The target was a bacterial DUF6933 domain-containing protein.

Target sequence: MVIVRATRKLLQRLGPVSAVEEQESTSLLGDWYATLLPWRPRQVALLVSQTTLLPVLMPLAPAATLLDRFPEHLAAVLRAHKVPETVVQSEAAETADYTLATTASRSLTGSMNEFAYLAQAHRVADRNPDLLALSLQLATVPCGPLYPRHVSPDRELTALLQNVT

Starting minibinder sequence: MTEKEYKVFIKFLRKHFPELAPYMEKVLKDNGGKLTPKLSKEFEEDLNWFVENLPEFRKKLEEVRKKQ

Predicted starting complex, target first:
Amino acid sequence: MVIVRATRKLLQRLGPVSAVEEQESTSLLGDWYATLLPWRPRQVALLVSQTTLLPVLMPLAPAATLLDRFPEHLAAVLRAHKVPETVVQSEAAETADYTLATTASRSLTGSMNEFAYLAQAHRVADRNPDLLALSLQLATVPCGPLYPRHVSPDRELTALLQNVT
Amino acid sequence: MTEKEYKVFIKFLRKHFPELAPYMEKVLKDNGGKLTPKLSKEFEEDLNWFVENLPEFRKKLEEVRKKQ
Repeated sequence: MVIVRATRKLLQRLGPVSAVEEQESTSLLGDWYATLLPWRPRQVALLVSQTTLLPVLMPLAPAATLLDRFPEHLAAVLRAHKVPETVVQSEAAETADYTLATTASRSLTGSMNEFAYLAQAHRVADRNPDLLALSLQLATVPCGPLYPRHVSPDRELTALLQNVT
Repeated sequence: MTEKEYKVFIKFLRKHFPELAPYMEKVLKDNGGKLTPKLSKEFEEDLNWFVENLPEFRKKLEEVRKKQ
């Protein structure tokens, strides 16, 4: 099971949050921080892993099914990162059992805003980007919280997988 | 990377990547404020990422390099 921590603007589309009292995500990639990118004609959701800062971009619409669709989008991104299929399926299964909550980390929210800026910059050059490909490209960015360790989300993910195998 | 290139880069990061900029500044300060060959190489790798992915930054950096 995972905690999805959404910004206020995304929560306006998803509905009410649950009371989260000392619950922890059981997944390898931890909590997922989520926000809305108000792109036109179709809005996009950005989700960022707490443990690796791994970004996932996916269509927002229909908002009511966003988090029900997230496991399949996550699985696609993990396969593109060459994650072993057993780990892909385990993470997808964990994310299918979710609790919706508010954001709790200013640093994670700050990093998410930097991803939003990057995604917007790429969209200026390509108005209809392939969201899977863009997710992979964004995973290579140097991130402040990762700078003392593996620097970028893709490298942090690789290191995390080596520690569990 | 030159000192002037670093100044342009860190100014850009403070504006657009406020989660990254403090960590890079701390690394330089912990190194006595010196761009040693090792540190310069590490920062150049980060610089190149932003040059390749952000045309706005690439243009600013190219202007600095022409004047050196």

All structures and binding effects described here were predicted by computation, and none was measured.

The first mutant, L20P + F43I, altered binder helices 2 and 3, where L20 lay against target P142, G144 and Y147 and F43 grazed Y147. It was predicted to bind far worse than the starting design, which remained the baseline. No reliable binding pose emerged. Proline may have distorted helix 2 while removing leucine's nonpolar contact, although F43I could also have contributed.

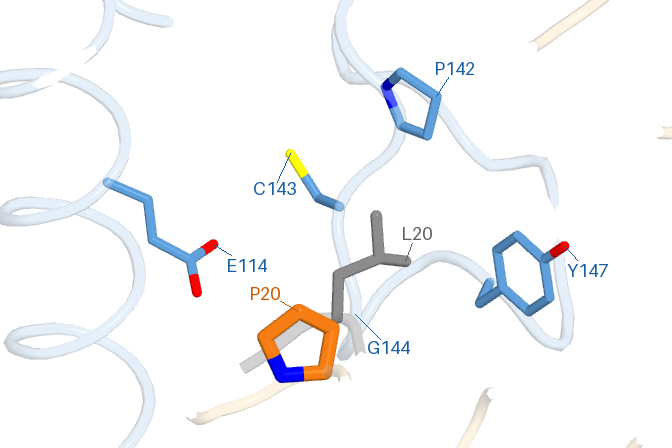
L20P overlaid on the baseline pose near target P142, G144 and Y147, with the old side chain gray, the new one orange and target residues blue. These views use one predicted model apiece and draw its polar contacts as dashes; the description keeps to bonds found in a majority of the models.

F12H replaced a helix 1 phenylalanine that had only marginal contact with target Y117. Predicted binding was far worse, and the mutant could not be placed with confidence. So small a contact hardly explained the loss; F12 may instead have supported the binder's own fold, a role less suited to polar histidine.

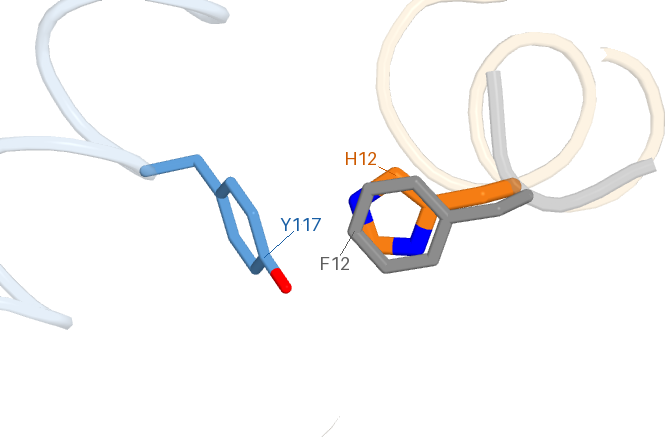
F12H overlaid on the baseline pose beside target Y117.

In F17R + N53T, the substitutions removed a loop phenylalanine resting on target E114, Y117 and L118 and a helix 3 asparagine hydrogen-bonded to target H122 and Q137. This mutant was predicted to bind far worse and had no dependable pose. Either a charge on a largely nonpolar patch or the shortening of a hydrogen-bonding side chain could have been responsible.

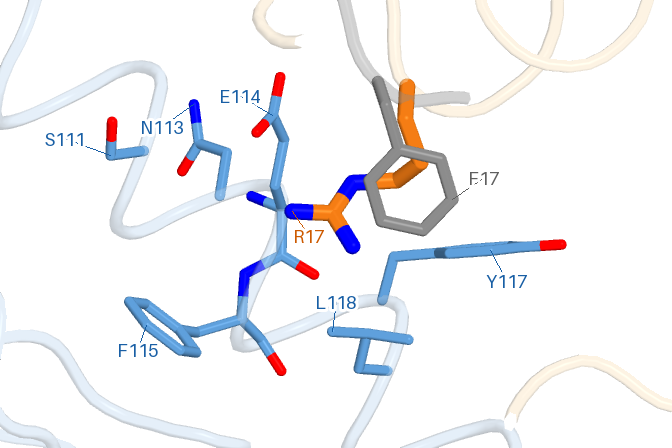
F17R overlaid on the baseline pose near target E114, Y117 and L118.

E56A shortened a helix 4 glutamate that just reached target Y117. The mutant was predicted to bind about as well as the baseline and was not retained. Alanine made no consistent target contact, suggesting that the glutamate had contributed little.

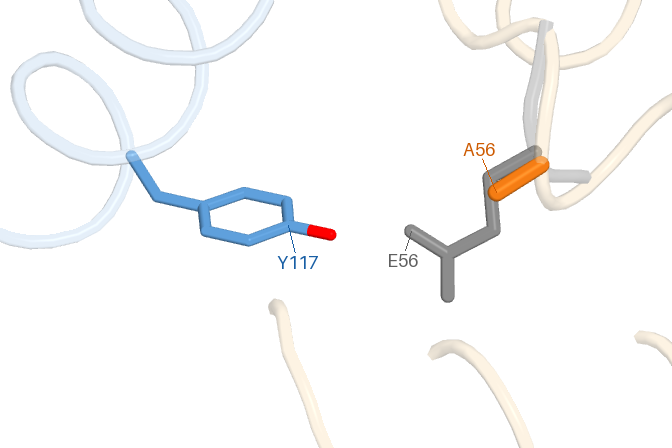
E56A beside target Y117.

M24G removed a helix 2 side chain that leaned on target Y147. The prediction was for far worse binding, with no credible pose. Glycine offers no side chain to cover an aromatic ring and tends to destabilize helices, and either effect may have mattered.

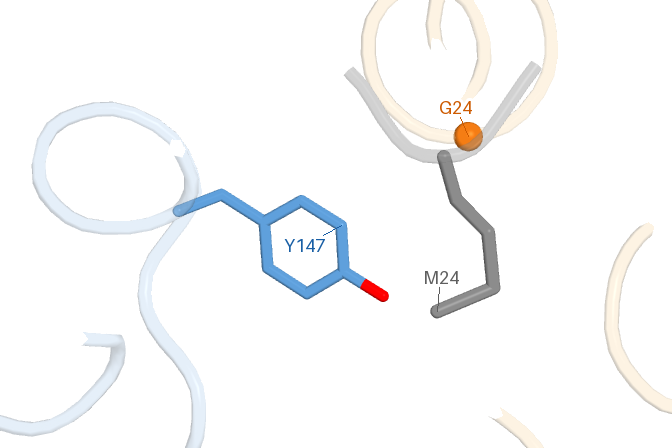
M24G overlaid on the baseline pose beside target Y147.

Y23E, also in helix 2, replaced a tyrosine spanning target G144, P145, Y147 and P148. The mutant was predicted to bind better and became the baseline. E23 kept the contacts with G144 and Y147 but gave up those with the prolines. The contacts did not explain the gain, though glutamate may have suited the helix or this edge of the interface better than a bulky ring.

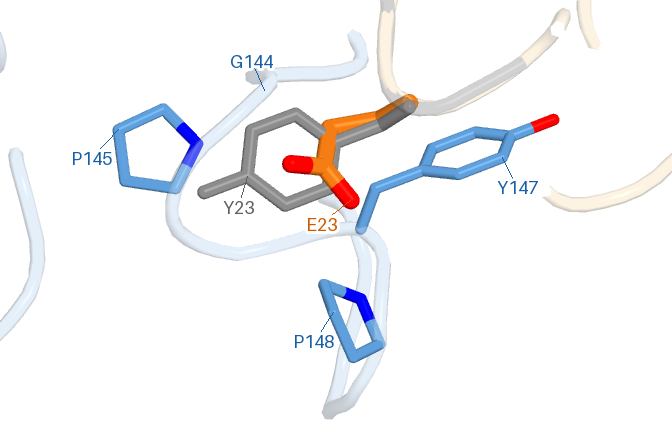
Y23E near target G144, P145, Y147 and P148.

E23R then reversed the charge of that glutamate, which sat against target G144 and Y147. Far worse binding was predicted, and the pose became uncertain. Since both tyrosine and glutamate had been accommodated, arginine's positive charge or long reach was a plausible cause.

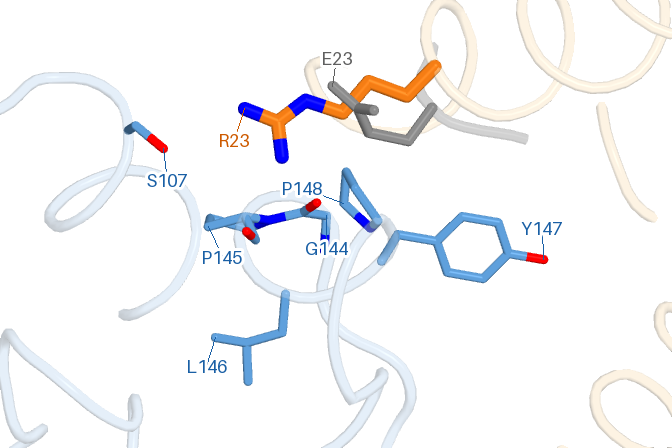
E23R overlaid on the baseline pose near target G144, P145, Y147 and P148.

E19R changed a loop residue that touched target S107, G110 and E114 and hydrogen-bonded to E114 through its own backbone. Predicted binding was essentially unchanged, so the baseline stood. R19 preserved these contacts and added a hydrogen bond to S107, while binder V27 reached target P148. Charge seemed to matter little here, perhaps because the backbone bond did not depend on the side chain.

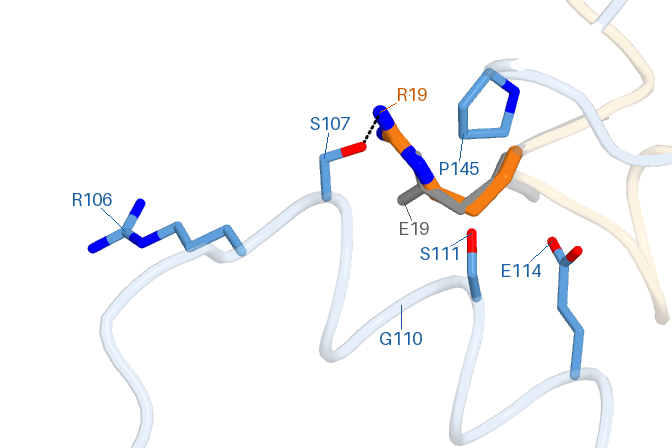
E19R near target S107, G110 and E114.

F17L + E19Q altered the same loop, where F17 covered target E114, Y117 and L118 and E19 met S107, G110 and E114. The pair was predicted to bind much like the baseline and was not carried forward. L17 retained E114 and L118 but lost Y117, and Q19 hydrogen-bonded to S111 and to the backbone of S107 and S111. Nearby, binder F50 replaced L54 against target L118, and binder W49 moved its hydrogen bond from the backbone of target T140 to that of Q137. Leucine apparently preserved enough nonpolar contact, although opposing effects could have cancelled.

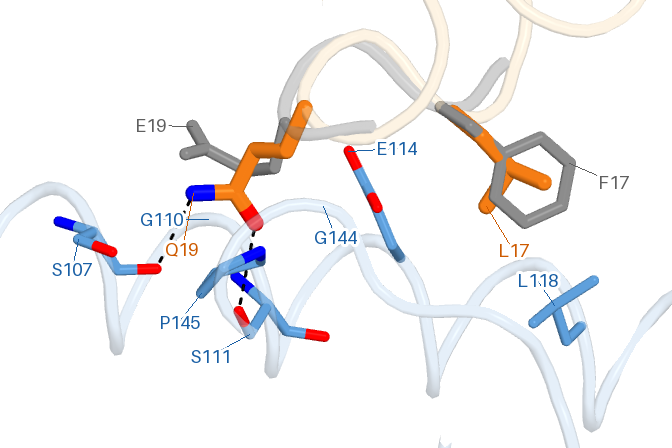
F17L + E19Q near target S107, S111, E114 and L118.

E19R + L54E combined the earlier arginine substitution beside target S107, G110 and E114 with replacement of a loop leucine that contacted target L118. This mutant was predicted to bind worse. R19 behaved as before, and E54 still touched L118. Because E19R alone had been neutral, the likely cause was L54E, which put a carboxylate against a hydrophobic side chain.

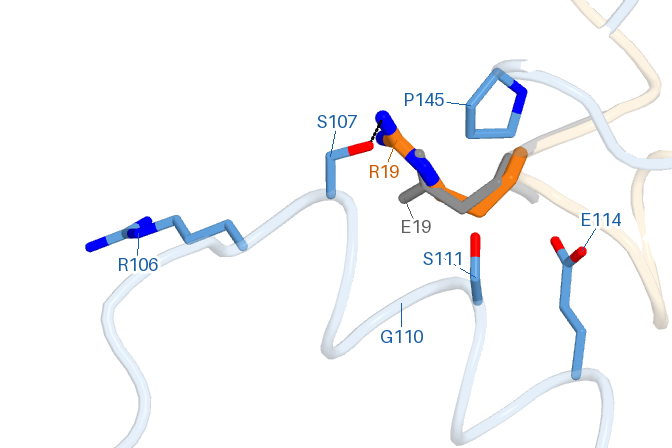
E19R near target S107, G110 and E114.

F12Y + M24K added a hydroxyl to the ring at the fringe of target Y117 and exchanged the methionine on target Y147 for lysine. Binding was predicted to be far worse, and no pose was well supported. Both substitutions made hydrophobic positions more polar, and their effects could not be separated.

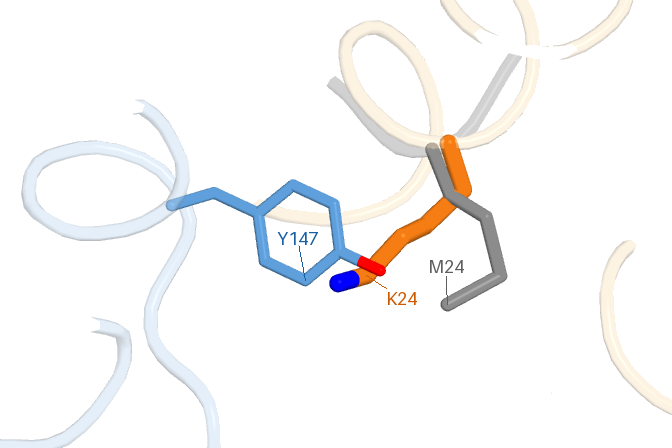
M24K overlaid on the baseline pose beside target Y147.

E5S + F17Y changed a helix 1 residue with no persistent target contact and the phenylalanine on target E114, Y117 and L118. The mutant was predicted to bind far worse. It adopted a different pose, in which neither S5 nor Y17 held a stable contact. The added hydroxyl may have fitted poorly in the site F17 had occupied, but an effect of serine on helix 1 was not excluded.

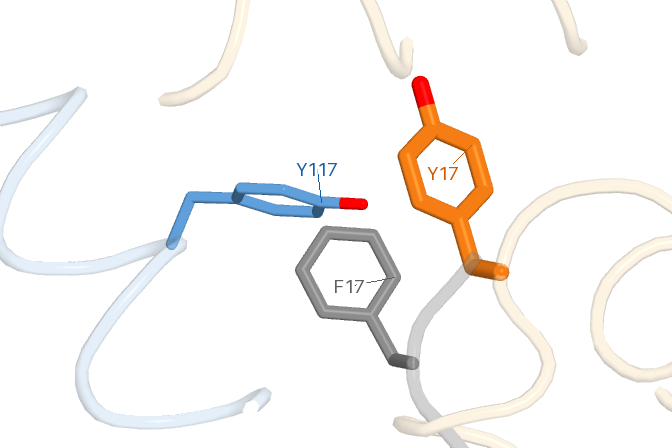
F17Y near target Y117, with the baseline binder overlaid on the new pose.

F17H + L54K replaced two loop residues that shared target L118, with F17 also touching E114 and Y117. Predicted binding was again far worse, without a trustworthy pose. Surrounding L118 with polar and charged groups probably weakened the hydrophobic contact, though neither substitution was tested alone.

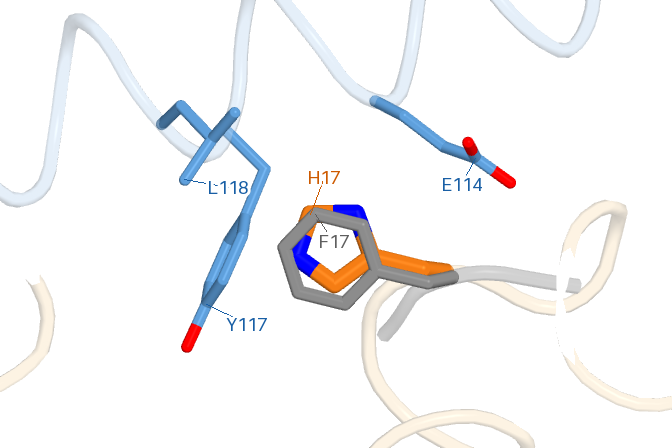
F17H overlaid on the baseline pose near target E114, Y117 and L118.

L54Y put an aromatic ring in place of the leucine adjoining target L118. On its own, this substitution was predicted to make binding far worse. Y54 lost L118, instead contacting Y117 and A121 and hydrogen-bonding to Y117. Together with the glutamate result, this suggested that the site favored a compact nonpolar side chain, and that a new hydrogen bond did not compensate for a poorer fit.

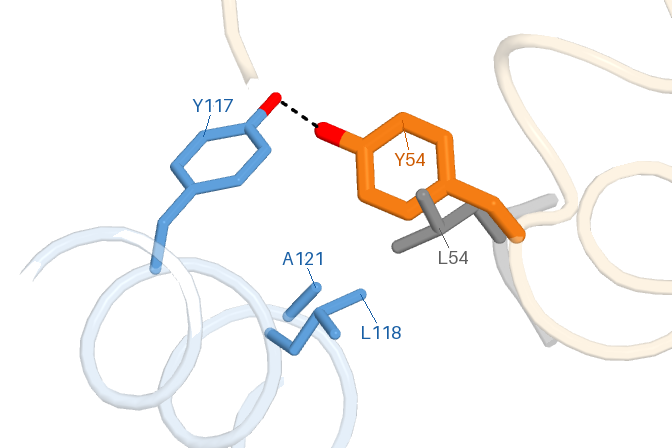
L54Y near target Y117, L118 and A121.

E19Q + W49K changed the glutamate beside target S107, G110 and E114 and a helix 3 tryptophan that covered target L118, T140, V141 and P142 and hydrogen-bonded to T140. The mutant was predicted to bind better, and both substitutions entered the baseline. Q19 kept its backbone bond to E114, gained hydrogen bonds to S107 and S111, and touched P145. K49 contacted only T140 and P142, while binder V27 gained target P148. The glutamine amide may have suited the serines, but E19Q had brought no gain alongside F17L and W49K was never tested alone, so neither could be credited individually.

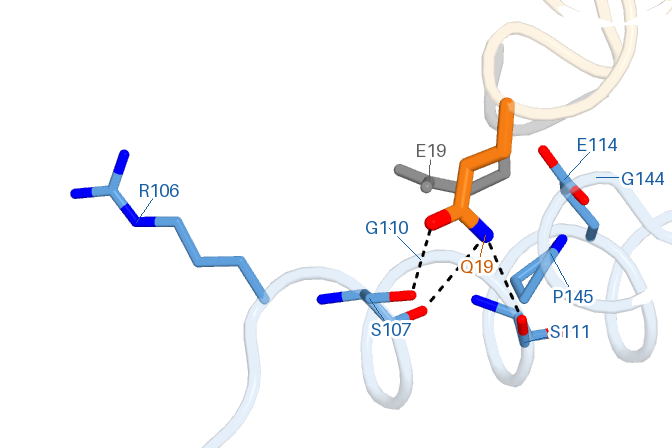
E19Q near target S107, S111, E114 and P145.

M24Y + N53T replaced the methionine against target Y147 and the asparagine that touched target L118 and hydrogen-bonded to H122 and Q137. Worse binding was predicted. Y24 still met Y147, but T53 kept only a bond to H122 through its backbone. Binder E52, L54 and P55 gained contacts with target Q137, A121 and A125, respectively, whereas binder E23 lost G144, V27 lost P148 and D46 lost its hydrogen bond to Y147. A bulkier residue 24, a shorter residue 53 or both may have loosened the fit around Y147.

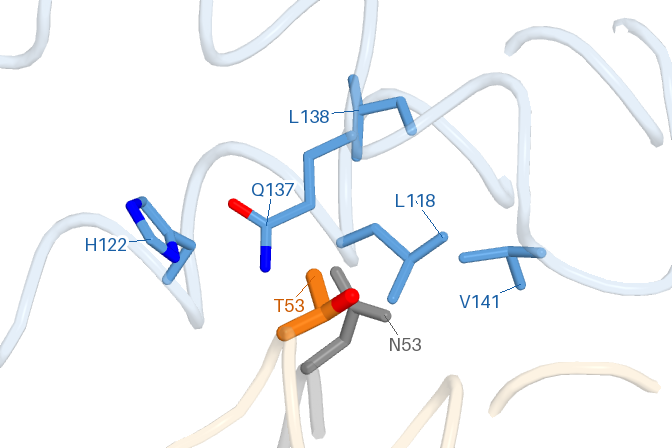
N53T near target L118, H122 and Q137.

F12R introduced a charge at the helix 1 position that brushed target Y117. The mutant was predicted to bind far worse. The pose shifted, R12 had no lasting target contact, and binder V27 and K49 lost target P148 and T140, respectively. As with histidine and the tyrosine-containing pair, the result was consistent with F12 supporting the binder's nonpolar core.

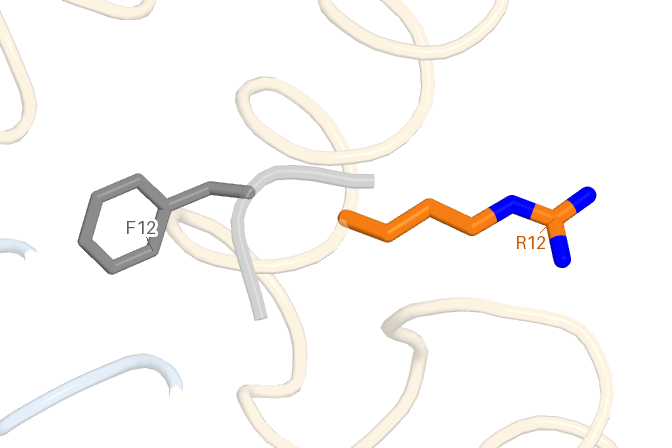
F12R, with the baseline binder overlaid on the new pose and no target residue close enough to be drawn.

The best design overall carried E19Q + Y23E + W49K. It was predicted to bind far better than the starting design, with a confidently modelled interface.

Final sequence: MTEKEYKVFIKFLRKHFPQLAPEMEKVLKDNGGKLTPKLSKEFEEDLNKFVENLPEFRKKLEEVRKKQ

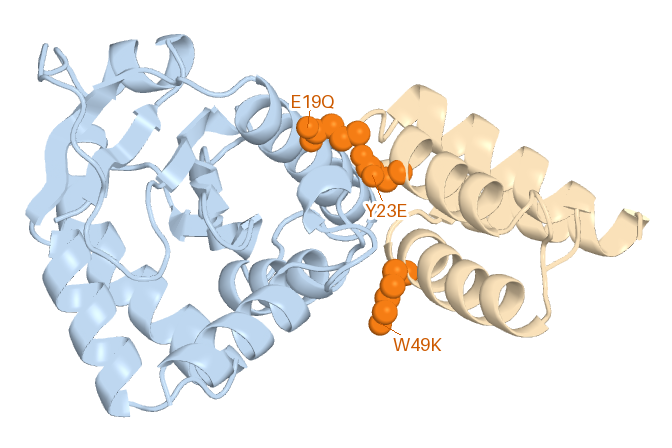
The final complex, with the target pale blue, the binder pale orange and side chains that differ from the start shown as orange spheres.

The predictions favored nonpolar cover for two target patches. At Y117 and L118, this came from binder F17 and L54; leucine was tolerated at 17 alongside Q19, whereas the acidic and aromatic replacements at 54 fared poorly. Along target V141 to P148, it came from binder L20, M24, V27 and F50, although V27 and F50 were never varied.

Polar contacts flanked these patches. Binder Q19 hydrogen-bonded to target S107, S111 and E114, and binder H16, D46 and N53 bonded to target Y117, Y147 and the H122 and Q137 pair, respectively. Glutamate was preferred at binder position 23, and lysine at 49 was favored in combination with Q19, so large aromatic residues were not required at either site. Positions 19 and 56 tolerated changes in charge.

The predictions argued for keeping F12 despite its slight target contact, and against glycine at 24 or arginine at 23. Mutants with a more polar residue at 17, proline at 20, lysine at 24 or 54, tyrosine at 24 or threonine at 53 were also disfavored, although those substitutions were examined only in pairs.